# Side-chain recognition between a minibinder and an Agaricales alpha/beta-hydrolase

The target is an alpha/beta-hydrolase from Agaricales.

Target sequence: MLTTTFIRARHAIPATLKFIRLSSSCIVRNPSDSAPRIVPTPLVFVSATNWGLSTHRKGLSIFAELYATKGYTCLDVDLSVLPDPSSTSTRLMEVFESELHSIVRTSFIPFPPVFIARGAACLIAQTYISSHPASGLLLISPPPCNASVPEKLLPTSLPEFNFEPKFPICVMSTPEEMRILQDRNRLCKDQGVDKIVVGNVEGQEAFIKIEQWLDEIGI

Starting binder sequence: MWRYRGRRRNHPYELTWREVVERVAERQEELLEDEELPEEEREILERFLEWFEAILEGDPFPERNFDTEEEVDDLANEMYDYQLDVIDDLLAMN

Predicted structure:
């Protein structure tokens, strides 16, 4: 019974949750006082470091610091959700998306952000923009498809995303990754999606090319 | 979702990004004129206006040009609708 299962799941959580501190975090980086301009559109960097021992956040946090010197407001987000081994991958993405939505709303920024994510966290960003407005989406080294994500991260199969890429989207990767992405990735096959190829997705070339892309889409 | 391609231009009669932000801020100020506006909603709108004021005081302001008044109006309306959705979501969370 769905209603009975829902009640049991809620009943199993509340009594002990106060002793388990699982909290997402957001570091807000305001534009530097010395920035050459102030950009209205915020940048939201999406990480989930406790999801599969990811190390991608360090590089994203460096970008957030650097873009703040360029006049952007940057939200450096690290999502953390309570594991539920009986949950589906679709439900996991809904929980991640709900956490991200709450963080974005409580920032009190009245402009839709550009979302930036790397690796498996690209699934979270795509889940979010499937239901919410965004000024842009930058996917750094995304998985080629949802089926390629390891089972330790996705406990059940996750249907491919089906949102239409009718807003600014960019995929950035290394040359080796891009060959696979152009063959297998839904967004990379779309002619309206921008692509950036760099030798190092955490390096200075990547930083410069991302800023150029933001300028080209009118951020 | 927006799909706009802004480029830097030197054009003496082009509308600018500043004008979009000014129009959105004007509409928010009109909402604040409603004396019956609930206090929680007023507080959110005042924080939005602080945000707009900070952006409008920035120097130099980002250069983005539009070819028509309609493009400016369309973007301003989309930003305004987004802001109303943010207000609704924040009120529902509290």
């Amino acid at each position: 019974m769905l209603t009975t299962t829902f009640i049991r799941a809620r009943h199993a959580i509340p009594a002990t949750l106060k002793f388990i501190r699982l909290s997402s975090s957001c570091i807000v980086r305001n534009p530097s006082d010395s920035a050459p301009r102030i950009v209205p559109t915020p940048l939201v960097f999406v990480s989930a470091t406790n999801w599969g021992l990811s190390t991608h956040r360090k590089g994203l946090s460096i970008f957030a610091e650097l873009y703040a010197t360029k006049g952007y407001t940057c939200l450096d987000v690290d999502l953390s959700v309570l594991p539920d081994p009986s949950s589906t991958s679709t439900r996991l993405m809904e929980v991640f998306e709900s956490e991200l939505h709450s963080i974005v709303r409580t920032s009190f920024i009245p402009f839709p952000p550009v979302f930036i994510a790397r690796g498996a966290a690209c699934l979270i960003a795509q889940t979010y923009i499937s239901s919410h407005p965004a000024s842009g989406l930058l996917l750094i080294s995304p998985p080629p498809c949802n089926a390629s994500v390891p089972e330790k991260l996705l406990p059940t199969s996750l249907p491919e995303f089906n949102f239409e890429p009718k807003f600014p989207i960019c995929v950035m990767s290394t040359p080796e990754e891009m060959r696979i992405l152009q063959d297998r990735n839904r967004l990379c096959k779309d002619q309206g999606v921008d692509k950036i190829v760099v030798g190092n997705v955490e390096g200075q070339e990547a930083f410069i090319k991302i800023e150029q892309w933001l300028d080209e889409i009118g951020i | 979702m927006w799909r706009y391609r802004g480029r830097r231009r030197n054009h003496p009669y082009e509308l600018t990004w500043r004008e979009v932000v000014e129009r959105v801020a004007e509409r928010q100020e009109e909402l604040l004129e409603d004396e019956e506006l609930p206090e929680e909603e007023r507080e959110i709108l005042e924080r939005f206006l602080e945000w707009f004021e900070a952006i409008l005081e920035g120097d130099p302001f980002p250069e983005r040009n539009f070819d028509t008044e309609e493009e400016v109006d369309d973007l301003a309306n989309e930003m305004y609708d987004y802001q109303l959705d943010v207000i609704d979501d924040l009120l529902a969370m509290n």

All structures and effects on binding described here are a model's predictions, presumably reasonable but not measured.

## Helix 2 and the binder's loops

With W51->E and F52->Y in the binder's helix 2, predicted affinity falls sharply, and the starting design remains the running best. W51 lies against target T73, I109, P110 and F111, whereas glutamate leaves this largely nonpolar patch for a salt bridge with target R10. Y52 gains a hydrogen bond to the backbone of target P110 but loses contact with F111. The new polar interactions probably cannot repay the lost packing.

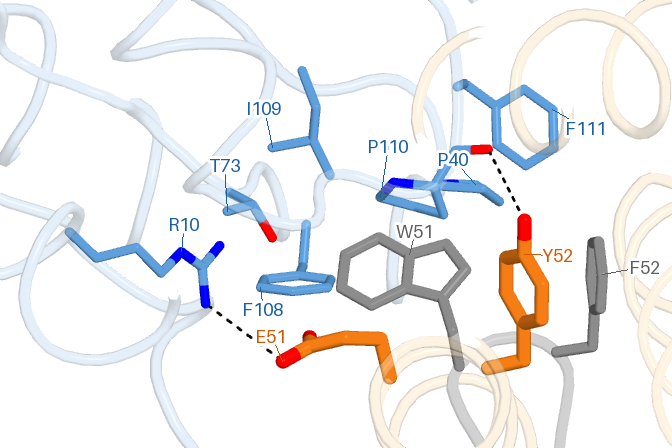
W51->E and F52->Y near target R10 and F108 to F111, with old side chains gray, new ones orange and target residues blue. In every panel, a dashed line is a polar contact in that particular model; the text counts only contacts that most of the models share.

The mutant combining I44->L, R47->E and W51->L ranks lower than the running best. Binder position 44 still grazes target F108, and position 47 still rests against it. The clearer difference is at 51, where leucine retains only target P110 among tryptophan's partners. Hydrophobicity alone may be insufficient where a broad ring can span the patch.

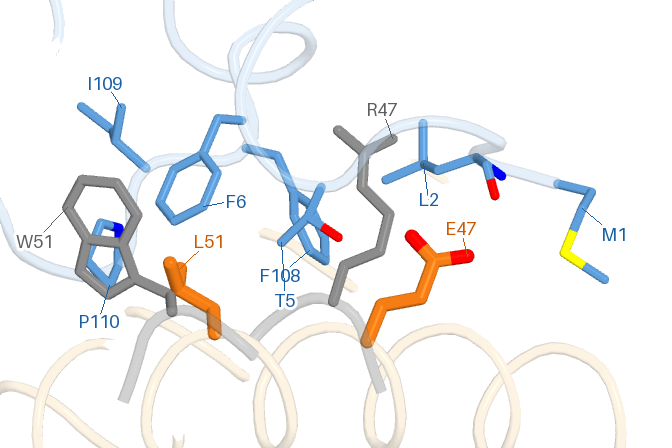
W51->L and R47->E, with target residues including F108, I109 and P110.

Together, the loop changes R3->S and D59->V are predicted to be neutral, and neither is kept. Binder R3 and D59 only brush target K166 and P36, respectively, and their replacements find no lasting partner. Although the pose shifts, these marginal contacts seem to contribute little.

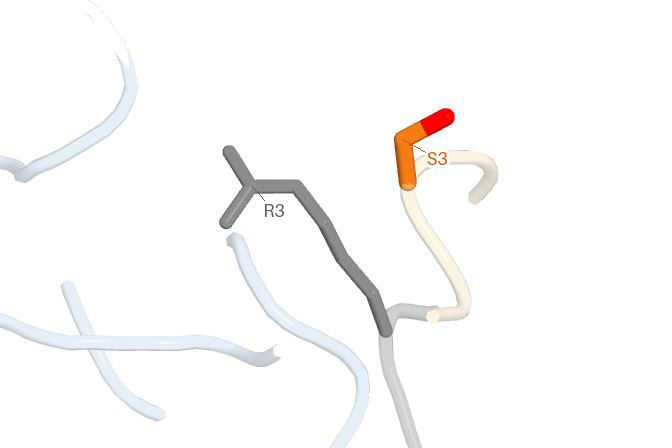
R3->S, with the old binder laid onto the new pose and no target residue near enough to draw.

Predicted affinity decreases with R8->Y, R47->N and I55->W. Binder position 8 loses a faint contact with target D215, while N47 stays against target F108. W55 keeps isoleucine's contact with target P40 and adds packing and a backbone hydrogen bond at I38. However, the pose shifts, separating binder W51 from target I109 and costing binder D89 its packing against target H101. The bulky ring may gain locally at the expense of the wider fit.

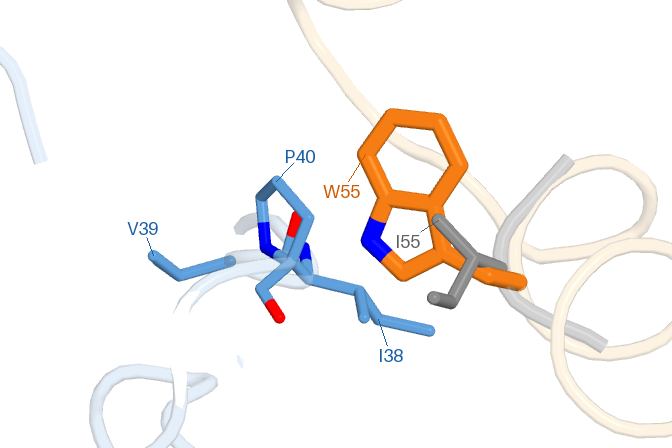
I55->W beside target I38, V39 and P40, with the old binder laid onto the new pose.

## Helices 2 and 3 around target H101 to F111

Changing helix 3 by Q83->R, D89->E and M93->I is predicted to be strongly deleterious. In the running best, Q83 hydrogen-bonds to the backbone of target P110, D89 forms a hydrogen bond with target H101 and a salt bridge with R105, and M93 lies against target S102 and R105. The mutant cannot be placed reliably, so its contacts are unknown. Altered reach and shape could disturb any of these pairings.

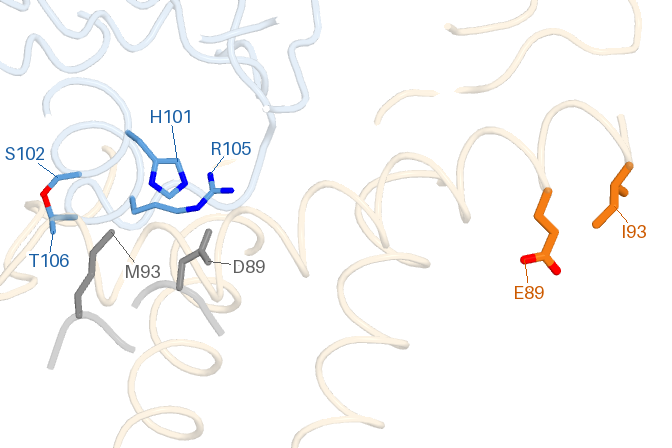
D89->E and M93->I near target H101, S102 and R105, with the mutant laid onto the earlier pose.

The pair R47->H and F52->M underperforms badly in silico. Binder R47 originally leans on target F108, and F52 covers target P110 and F111. Histidine shortens one side chain and methionine removes the ring from the other, but with no dependable model of the complex, the loss cannot be traced to either.

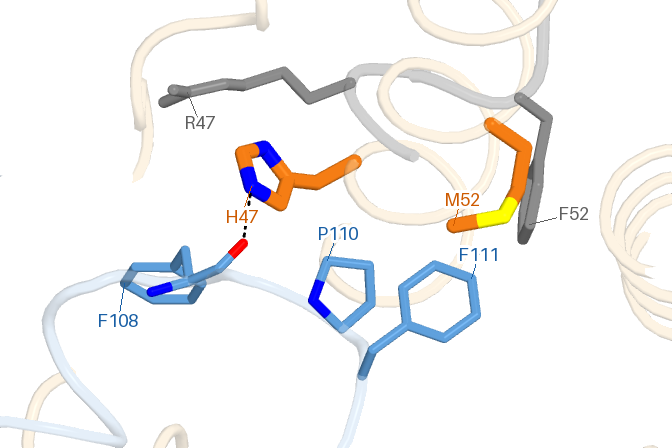
F52->M and R47->H beside target F108, P110 and F111.

A mutant carrying P62->I and Q83->M ranks far lower, again leaving the starting design in place. Binder P62, in a loop, normally meets target I38 and V39, and replacing it may loosen that loop. Methionine at 83 cannot reproduce glutamine's side-chain hydrogen bond to target P110. Both explanations are tentative because the mutant's placement is uncertain.

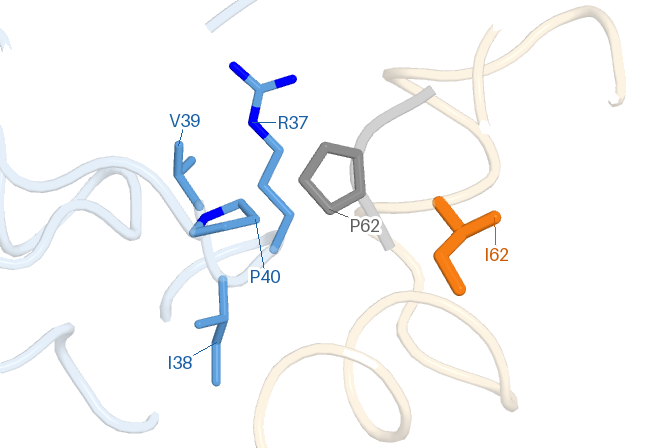
P62->I near target R37 to P40, with the mutant laid onto the earlier pose.

With W51->Y and Q83->S, predicted affinity rises, and both changes enter the running best. Y51 keeps an aromatic ring against target I109 and P110 and adds a hydrogen bond to the backbone of target P40. Tyrosine plausibly suits a nonpolar patch edged by exposed backbone. S83 still touches target P110 without glutamine's hydrogen bond, so that bond is dispensable here, though neither change is tested alone.

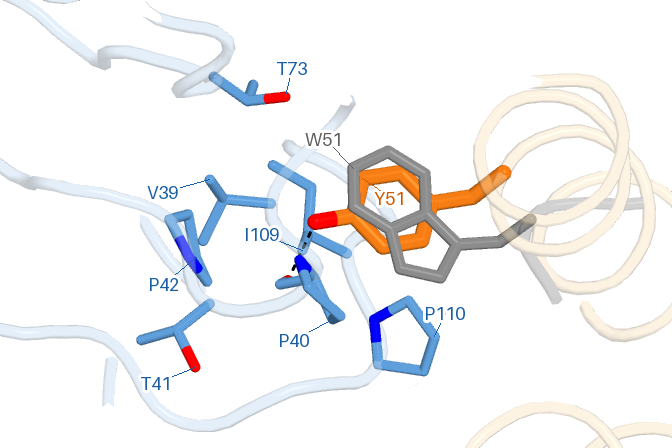
W51->Y among target P40, T73, I109 and P110.

Introducing F52->R and L90->M makes predicted affinity fall steeply. In the running best, F52 sits against target P110 and F111, and L90 against target R105, T106 and F108. No reliable arrangement emerges for the mutant. Burying a charge beside proline and phenylalanine is a plausible cost, although the different shape at 90 may also matter.

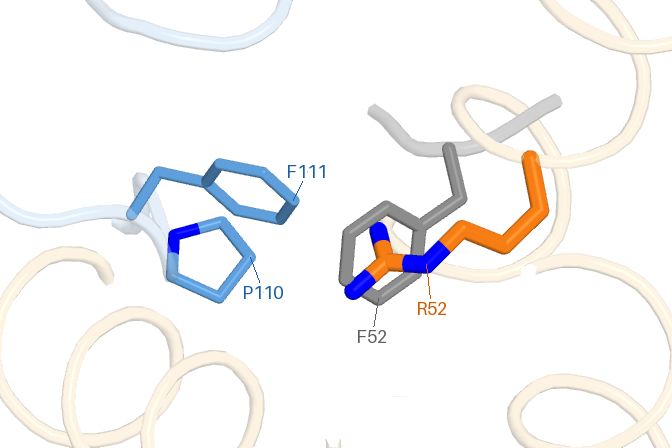
F52->R beside target P110 and F111, with the mutant laid onto the earlier pose.

The combination of E63->R and L90->D is predicted to be highly deleterious. Binder E63 is a loop residue with no stable target partner, which directs suspicion toward position 90. Aspartate might seem a match for target R105, but it removes the nonpolar surface that leucine presents to R105, T106 and F108. The mutant's pose is too uncertain to confirm this reading.

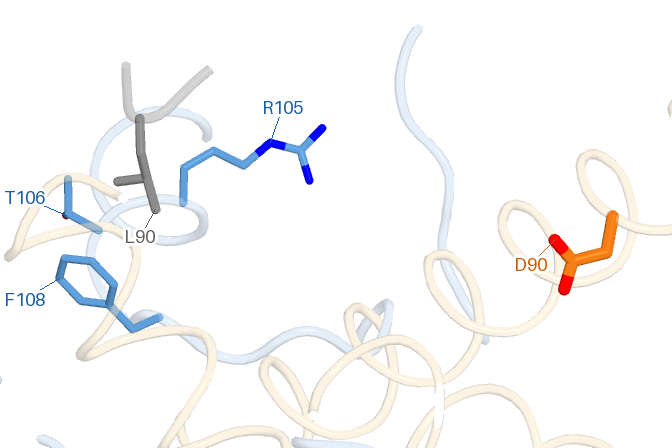
L90->D near target R105, T106 and F108, with the mutant laid onto the earlier pose.

The mutant with Q28->W and Y51->M underperforms the running best in silico. In helix 1, position 28 loses its glancing contact with target P110. M51 reaches target F108 and P110 but gives up I109 and the hydrogen bond to P40. Binder S83 gains a hydrogen bond to the target backbone, while Y82 and L90 lose packing against target R105. As with leucine earlier, the result suggests that position 51 prefers a ring.

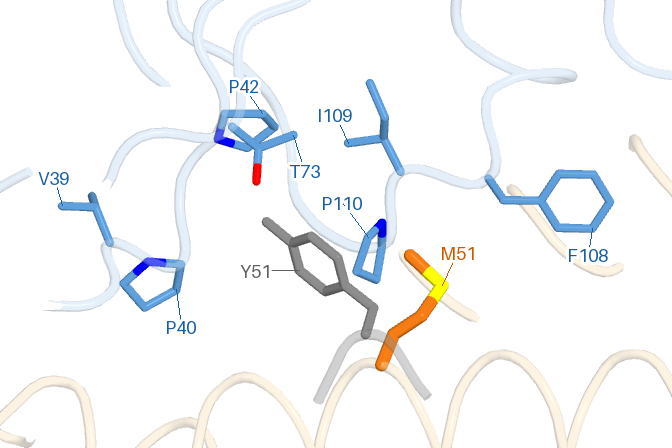
Y51->M among target P40, F108, I109 and P110.

Predicted affinity decreases greatly with F48->N and I55->P. Binder F48 normally covers target F108 and P110, and I55 rests on target I38 and P40. Asparagine offers a small polar group to a nonpolar surface, while proline removes a backbone hydrogen-bond donor and may distort helix 2. Either could explain why no convincing complex is predicted.

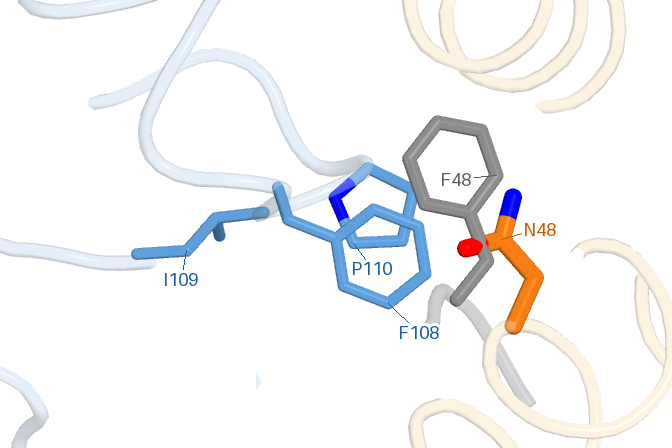
F48->N beside target F108, I109 and P110.

Together, G6->R and V86->R rank far below the running best. Binder position 6 has no persistent target contact in either form. V86 sits against target R105, whereas R86 only skims target P133, and binder Y82 loses both its hydrogen bond and its packing with R105. A long, positive side chain probably fits poorly beside the target's own arginine.

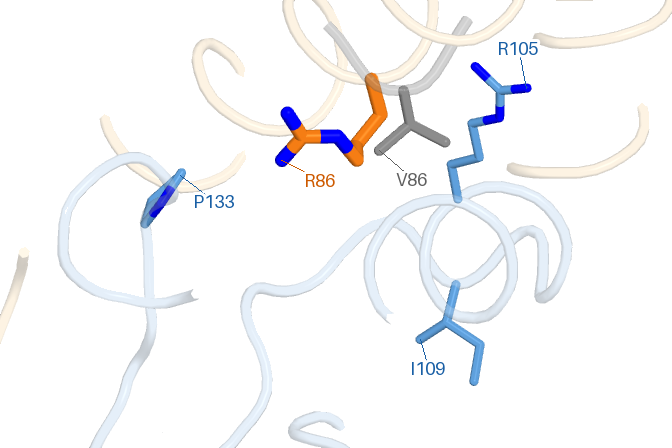
V86->R near target R105, I109 and P133.

## The helix ends and the surface around target P40

The pair A54->R and I55->T is predicted to be beneficial and is carried forward. The pose shifts, but T55 retains isoleucine's partners, target I38 and P40. R54 grazes target I38, as alanine does, and also brushes N30. Threonine preserves a compact, branched shape that tryptophan and proline lack, yet the contacts do not clearly explain the gain.

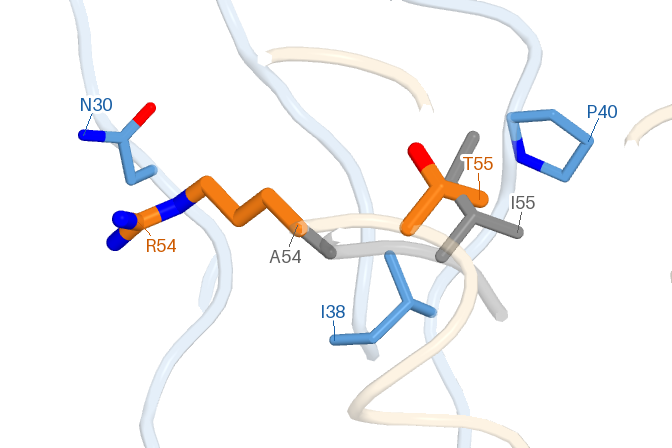
I55->T and A54->R near target N30, I38 and P40.

With L90->Q and M93->T, the binder ranks much lower than the new running best. Q90 hydrogen-bonds to the backbone of target R105 and still meets R105 and F108, but loses T106. The shorter T93 lets go of target S102 and R105. In the shifted pose, binder R64 gains contact with target G218, while binder Y82 loses its hydrogen bond to R105. Nonpolar coverage at this end of helix 3 appears to be worth more than the added polar contacts.

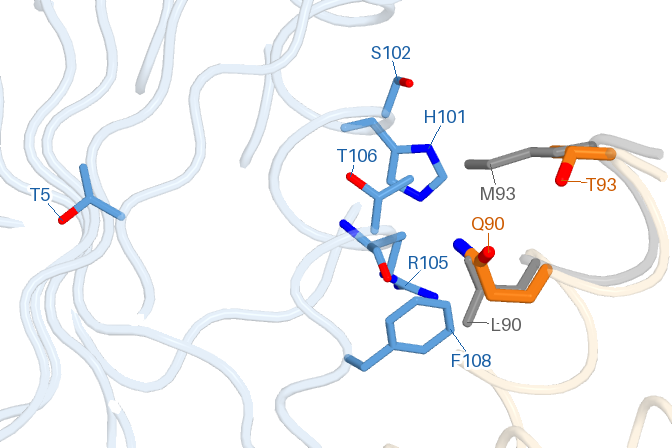
L90->Q and M93->T beside target S102, R105, T106 and F108.

Predicted affinity falls when V21->A is paired with N94->I. Binder position 94 makes no lasting contact before or after. In helix 1, V21 touches target P40, whereas A21 meets target F111 in a shifted pose that also brings binder W17 against target G218 and I219. Valine's extra bulk may help seat the helix over P40.

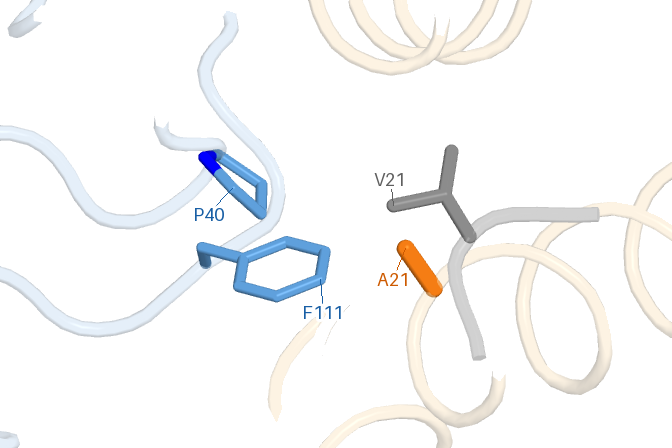
V21->A beside target P40 and F111.

## The target's F108 to P112 loop

The changes E39->S, F48->L and S83->E leave predicted affinity essentially unchanged and are not retained. Binder position 39 has no regular target partner. L48 preserves phenylalanine's contacts with target F108 and P110, and E83 touches P110 as serine does. Set against the earlier asparagine mutant, this suggests that position 48 needs nonpolar bulk more than aromaticity.

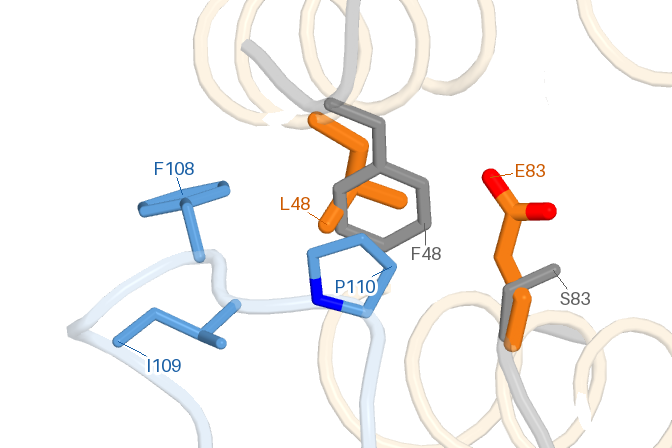
F48->L and S83->E near target F108, I109 and P110.

The mutant with F52->T, M79->L and N94->Q outperforms the running best in silico and replaces it. T52 keeps target F111 but releases P110, L79 preserves methionine's contacts with target F111 and P112, and Q94 remains unengaged. Binder loop residues F61, P62 and R64 gain contacts with target P40, V39 and G218, respectively. More compact side chains may let that loop settle closer, though no single change can be credited. A ring at 52 is evidently dispensable in this setting.

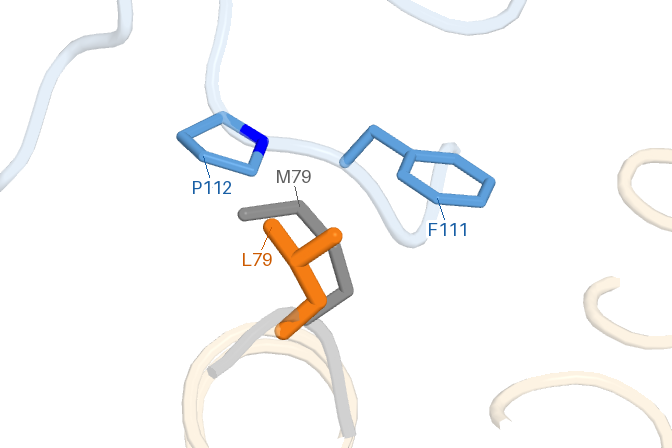
M79->L beside target F111 and P112.

## The interface as a whole

The overall best design carries W51->Y, F52->T, A54->R, I55->T, M79->L, Q83->S and N94->Q. It ranks far higher than the starting design, and its interface is predicted with confidence.

Final binder sequence: MWRYRGRRRNHPYELTWREVVERVAERQEELLEDEELPEEEREILERFLEYTERTLEGDPFPERNFDTEEEVDDLANELYDYSLDVIDDLLAMQ

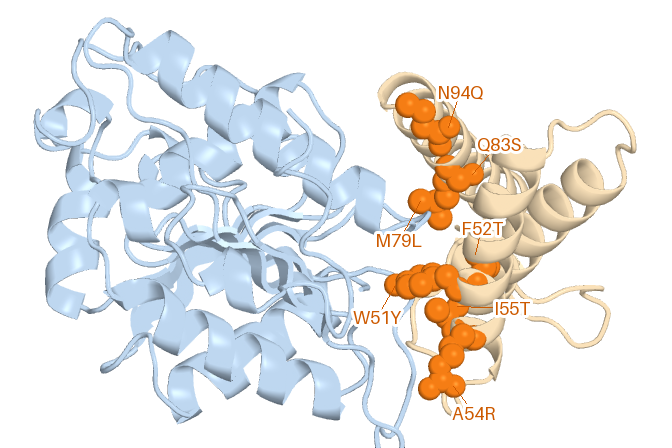
The final complex, with the target pale blue, the binder pale orange and side chains that differ from the start as orange spheres.

The predictions favor a binder that covers the target's nonpolar F108 to P112 loop and the nearby I38 to P40 segment. Because the changes come in groups, individual preferences remain inferences. Binder position 51 favors an aromatic ring, with tyrosine also able to bond to the target backbone. Positions 21, 48 and 79 suit nonpolar side chains. Compact threonines fit at 52 and 55, and serine suffices at 83.

Around target R105, the predictions favor keeping binder Y82 and D89 as polar partners, with V86, L90 and M93 supplying nonpolar packing. They disfavor a positive charge at 52 or 86, polar replacements at 48 or 90, loss of the ring at 51, and tryptophan or proline at 55. An added hydrogen bond or salt bridge generally brings no predicted benefit when the surrounding packing is disrupted.